Engineer: The target is a bacterial NTP pyrophosphohydrolase MazG-like domain-containing protein.

Target sequence: MLPDRPTLQDCQRFHEWLDKEKGFSQDLPLNVMLLVEEVGEVAKEVRRLQGAMGHPEMIAKEGEAREHLRDELADCLAYIVKLANYVGIDLELAYVRKMRYNMGREWNE

Starting minibinder: MPLFANSGFSDEFKERYLRLAEDNPDKYQWFLNQYGGELNSDDYDVQLAALLLFVAYVRAFSDDDDKRPRFL

Folding the sequences together gives this model.
Amino acid sequence: MLPDRPTLQDCQRFHEWLDKEKGFSQDLPLNVMLLVEEVGEVAKEVRRLQGAMGHPEMIAKEGEAREHLRDELADCLAYIVKLANYVGIDLELAYVRKMRYNMGREWNE
Amino acid sequence: MPLFANSGFSDEFKERYLRLAEDNPDKYQWFLNQYGGELNSDDYDVQLAALLLFVAYVRAFSDDDDKRPRFL
Repeated sequence: MLPDRPTLQDCQRFHEWLDKEKGFSQDLPLNVMLLVEEVGEVAKEVRRLQGAMGHPEMIAKEGEAREHLRDELADCLAYIVKLANYVGIDLELAYVRKMRYNMGREWNE
Repeated sequence: MPLFANSGFSDEFKERYLRLAEDNPDKYQWFLNQYGGELNSDDYDVQLAALLLFVAYVRAFSDDDDKRPRFL
């Protein structure tokens, strides 16, 4: 179902399928809250990572924080993908369009 | 005494919030002391903002490994 190197479209299709299979709630405020919980976890692991970086005696703790941060970032992406599905947004198109707009944007005068 | 008497939040939303508050009583009490008015606001946007801030706060300072339930 999910390929080894998925596109954002692949991720959206996977979560559309998984949500139907598991009956996960599509309630928008709930899913925003779940994403915000993951952002809190990201903040935690970034703090742990920064505290260990540059200290050779803390290489194991640095590695642990990096492993946890990897998982928390993946969870953040999952919730972003689910939210896009629930409101009918194509993330790849949105991302390309927004980033191209940002690159050409003039600053406020 | 549910905080959600005037809200349009789903039962799943309310249950998740209440579980976090119950599992983190010291953080919940501290947050109530700081933002109780916002948490109990009858303005949906004010209440939602306070609820989101609380859950981020709880997770940012959690001591436990993340043992979250499956996607709801």

All structures and binding outcomes here are computed predictions, and none is an experimental measurement.

What does V55I do to the binder?

Analyst: Predicted affinity is lower than for the starting design. V55, on binder helix 3, rests against the target's M33, V36 and E37. Isoleucine may be too bulky there, but the candidate has no reliable bound structure in which to check that. Valine stays.

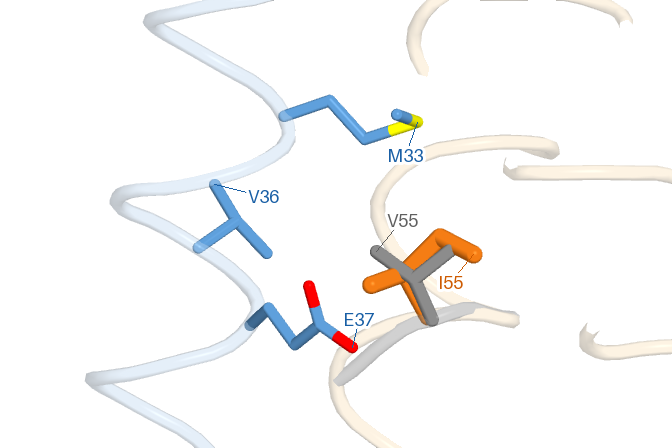
V55I beside target M33, V36 and E37, with the old side chain in gray, the new one in orange and target residues in blue. These views use one predicted model apiece and draw its polar contacts as dashes; some don't hold up in repeat predictions, and the text doesn't count them.

Engineer: How does R59N fare?

Analyst: It gives a predicted loss, so arginine stays. Binder R59, also on helix 3, lies along target E37, G40 and E41 and forms a salt bridge with E41. Short, neutral asparagine probably suits this acidic patch less well, though its placement is uncertain.

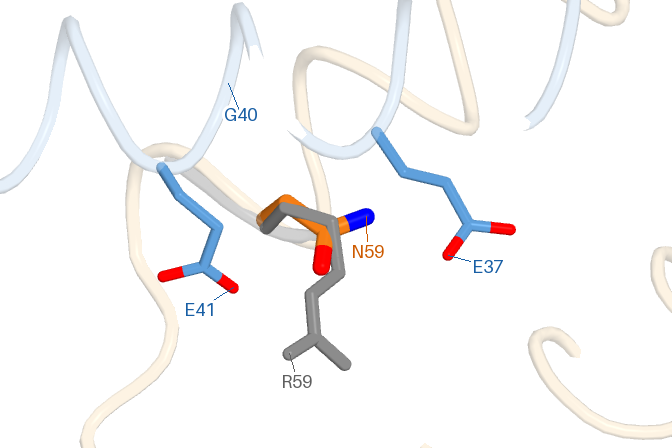
R59N with target E37, G40 and E41.

Engineer: What about L20I, on helix 1?

Analyst: Predicted affinity is higher, making this the best design so far. Both side chains touch target E37, while binder R16 gains a contact with target L30. Branching closer to the backbone may adjust how the helix sits, but the contacts at position 20 don't explain the gain.

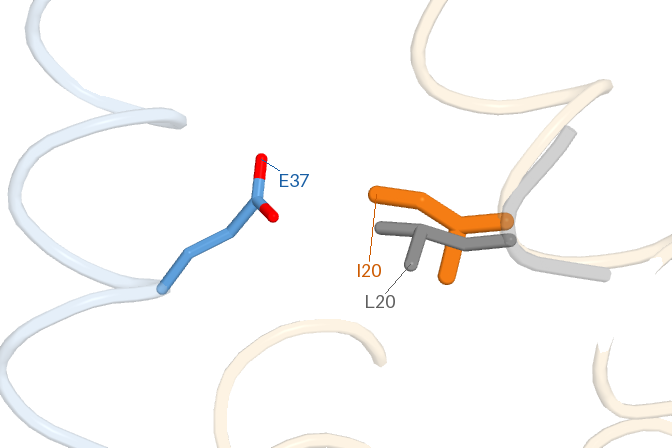
L20I beside target E37.

Engineer: With I20 in place, what does A56L do?

Analyst: It is expected to enhance affinity and is carried forward. Alanine on helix 3 only grazes target V36 and G40, whereas leucine settles against V36 and V39. The longer side chain plausibly covers more of this hydrophobic surface. A salt bridge also appears between binder R70 and target D75.

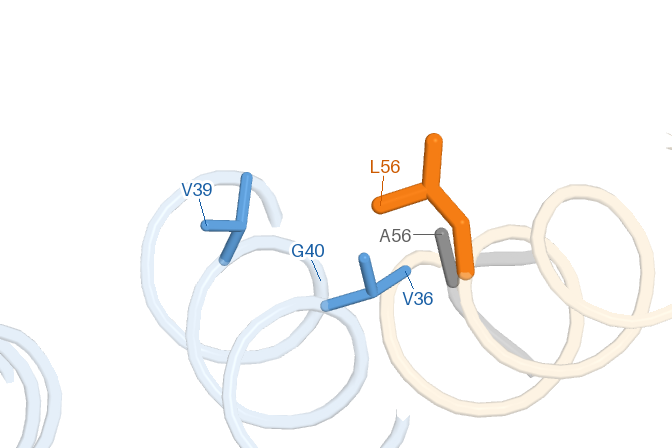
A56L with target V36, V39 and G40.

Engineer: And R59A together with R70H?

Analyst: The pair brings a predicted loss and is dropped. A59 still touches target E37, G40 and E41, but lacks the salt bridge that R59 now makes to E37. In the binder's tail, H70 stays against target D75 without arginine's salt bridges to E38, E72 and D75. The tail gains other contacts while the helices lose some. Removing positive charge opposite acidic residues is a likely cause, though the two mutations' shares can't be separated.

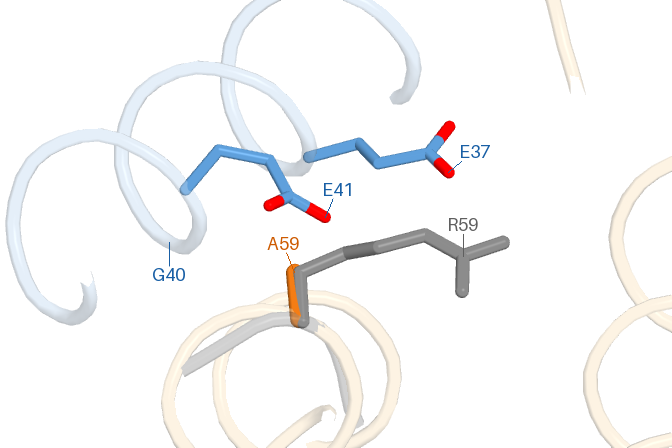
R59A with target E37, G40 and E41.

Engineer: What happens with Y44W?

Analyst: Predicted affinity is about the same, so tyrosine stays. This helix 3 residue goes from brushing target P29 to resting against it. Elsewhere, binder P69 meets target D75, binder R70 loses its salt bridge to D75, and binder D65 approaches the like-charged target E64. These changes may offset one another.

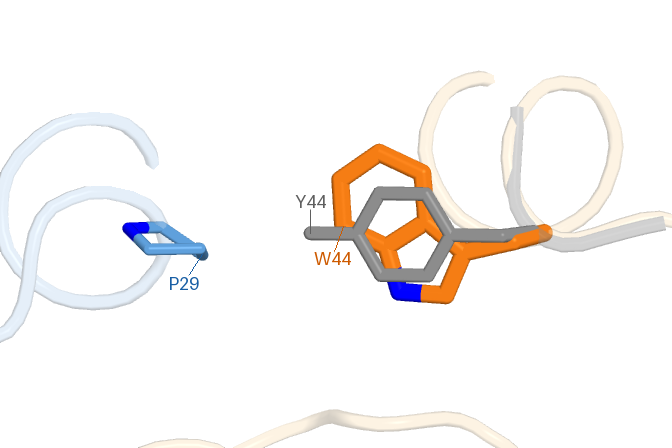
Y44W beside target P29.

Engineer: How about E12Q, on helix 1?

Analyst: There is no clear predicted change. Glutamate skims target S25 and L30, and glutamine forms a hydrogen bond to S25. That bond may do little more than replace one with water. The mutation isn't kept.

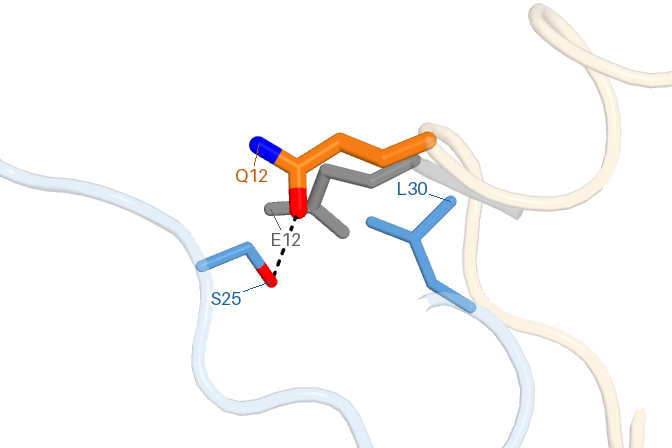
E12Q with target S25 and L30.

Engineer: What does D65Y do in the tail?

Analyst: It leaves predicted affinity essentially level and is set aside. Aspartate has only glancing contact with target R48 and H68, while tyrosine lies against H68 and hydrogen bonds to D71. Binder P69 and R70 gain contacts too, but R70 gives up its salt bridge to target D75. Added contacts need not add up to a predicted gain.

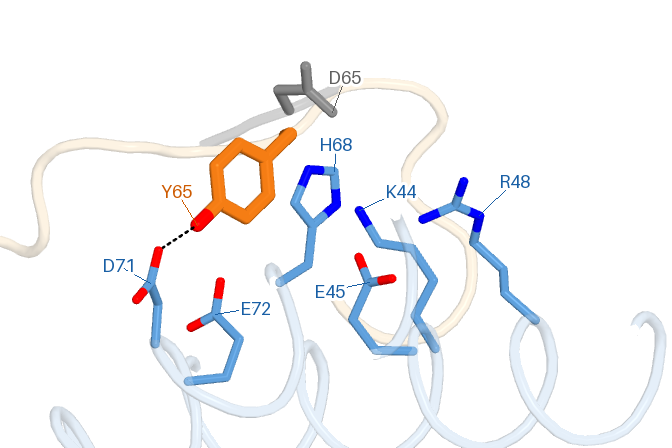
D65Y among target residues including R48, H68 and D71.

Engineer: And F71R?

Analyst: Predicted affinity hardly moves, and phenylalanine stays. Its ring, in the binder's tail, touches target F24 and L34, with a backbone hydrogen bond to K82. Arginine has only a backbone hydrogen bond to target Y79. Binder R70 also loses its salt bridge to target D75, and binder L72 its contact with target K82. The contacts don't explain why this is tolerated.

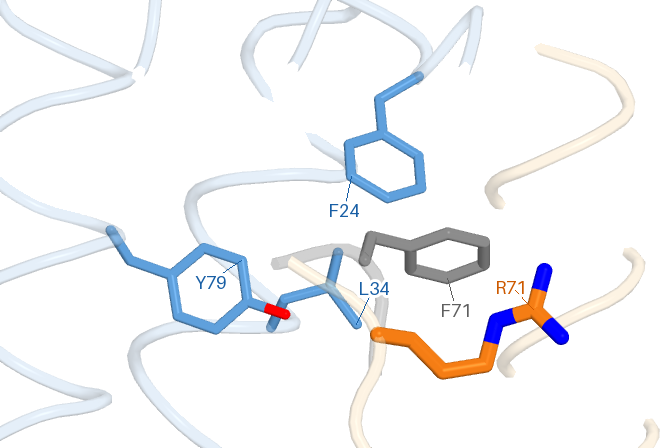
F71R with target F24, L34 and Y79.

Engineer: How does the candidate with E12T and A60N compare?

Analyst: Its predicted affinity is lower, so neither mutation is kept. T12 makes fuller contact with target L30 than glutamate does. N60, on helix 3, retains the backbone hydrogen bond to target R47 but loses alanine's fit against G40. Binder S62 and D64 gain polar contacts, while F71 and L72 lose some of their hold. A polar amide may sit poorly over the target's glycine, but neither mutation is seen alone.

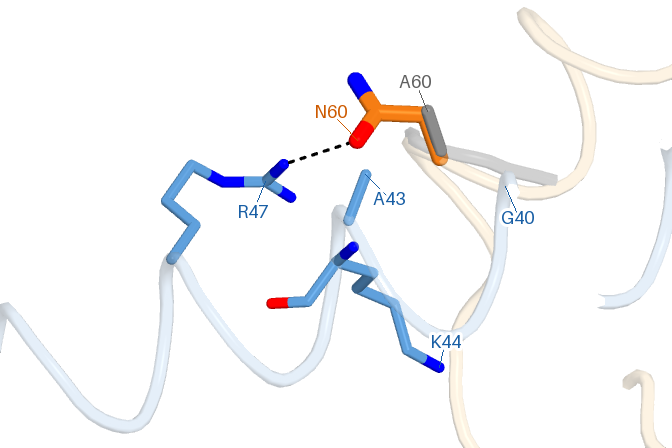
A60N with target G40, A43, K44 and R47.

Engineer: What is the outcome for F13G?

Analyst: A large predicted loss, so phenylalanine stays. From helix 1, its ring covers target P29, L30 and M33, whereas glycine scarcely reaches D27, L30 and M33. Binder F9 picks up contacts with target P29 and M33, and binder L56 loses target V39. F9 apparently can't replace the missing ring, and glycine may also destabilize the helix.

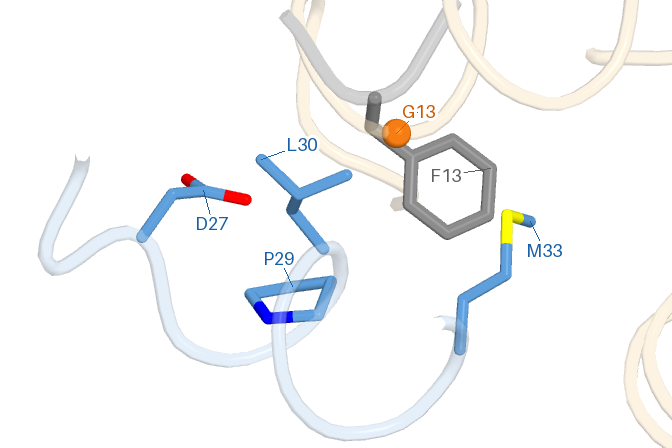
F13G with target D27, P29, L30 and M33.

Engineer: What about S62W?

Analyst: It is expected to reduce affinity sharply and is discarded. Serine, in the loop after helix 3, makes only light contact with target K44 and R48. The tryptophan candidate can't be placed on the target with confidence. Its large ring may not fit, or may reshape the loop.

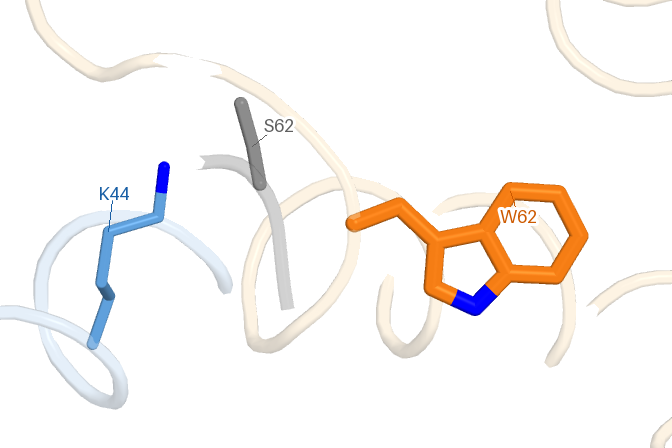
S62W beside target K44.

Engineer: How does R16H do?

Analyst: It gives a predicted gain and joins I20 and L56 in the best design so far. Both residues reach from helix 1 to target L30, M33 and L34, but histidine trades the salt bridge to E37 for a hydrogen bond. Binder Y17 now meets target M33. In the tail, P69 touches target D75, and R70 swaps its salt bridge there for a backbone hydrogen bond to target Y79. The compact ring may let helix 1 sit more snugly while still giving E37 a polar partner.

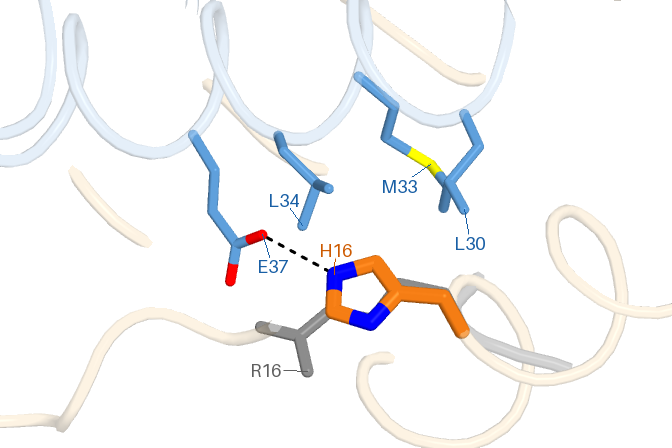
R16H with target L30, M33, L34 and E37.

Engineer: What comes of I20R with L72G?

Analyst: Predicted affinity is much lower, and both are dropped. Beforehand, I20 is only just in reach of target E37, while the binder's terminal L72 nestles among target D75, A78, Y79 and K82. The candidate has no dependable bound arrangement. Losing leucine could free the tail, and arginine could disturb helix 1, so either or both may be responsible.

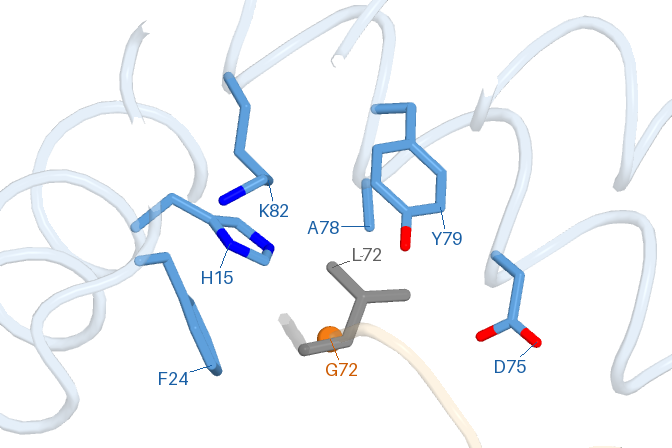
L72G with target H15, F24, D75, A78, Y79 and K82.

Engineer: And Y17F with A60V?

Analyst: Together they are expected to enhance affinity, and both are carried forward. F17 keeps tyrosine's contact with target M33, and V60 keeps alanine's contact with target G40 and its backbone hydrogen bond to R47. Binder S10 no longer presses against target D27. Both mutations make existing contacts more hydrophobic, which may help, but neither can be credited alone.

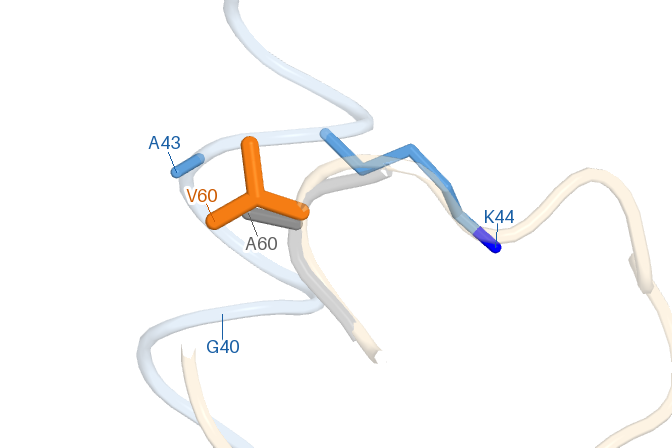
A60V with target G40, A43 and K44.

Engineer: What does D63E change?

Analyst: Predicted affinity is practically unchanged, so aspartate stays. This loop residue just brushes target R48, and glutamate finds no consistent partner despite its extra length.

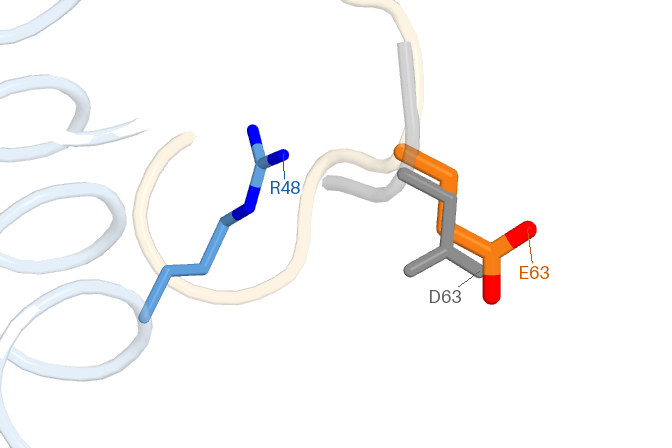
D63E beside target R48.

Engineer: Which design ranks highest overall?

Analyst: The one carrying R16H, Y17F, L20I, A56L and A60V. Its predicted affinity is far higher than the starting design's, and its interface is modelled with confidence.

Its sequence: MPLFANSGFSDEFKEHFLRIAEDNPDKYQWFLNQYGGELNSDDYDVQLAALLLFVLYVRVFSDDDDKRPRFL

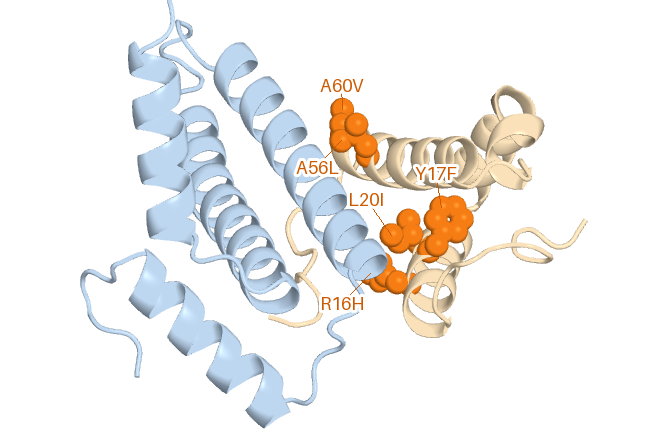
The final complex, with the target in pale blue, the binder in pale orange and side chains that differ from the start as orange spheres.

Engineer: What does this target want from a binder?

Analyst: The predictions favor hydrophobic coverage of the target helix from P29 to G40. On binder helix 1, that means a large nonpolar residue, F13, over target P29, L30 and M33. Beside it, H16 combines packing with a hydrogen bond to target E37, and isoleucine is preferred to leucine at 20. On helix 3, L52 and V55 cover target M33 and V36, and L56 extends to V39. Binder F17 and V60 are favored as a pair.

The predictions also favor a long, positive side chain at binder position 59, facing target E37 and E41. In the tail, L72 lies against target A78 and Y79, though its contribution is never isolated. Binder positions 63, 65 and 71 tolerate the substitutions tried, and the salt bridge from binder R70 to target D75 appears dispensable.

The binder changes to avoid most, on these predictions, are glycine at 13, tryptophan at 62, and I20R combined with L72G. Isoleucine at 55, a short neutral residue at 59, and E12T combined with A60N are also disfavored.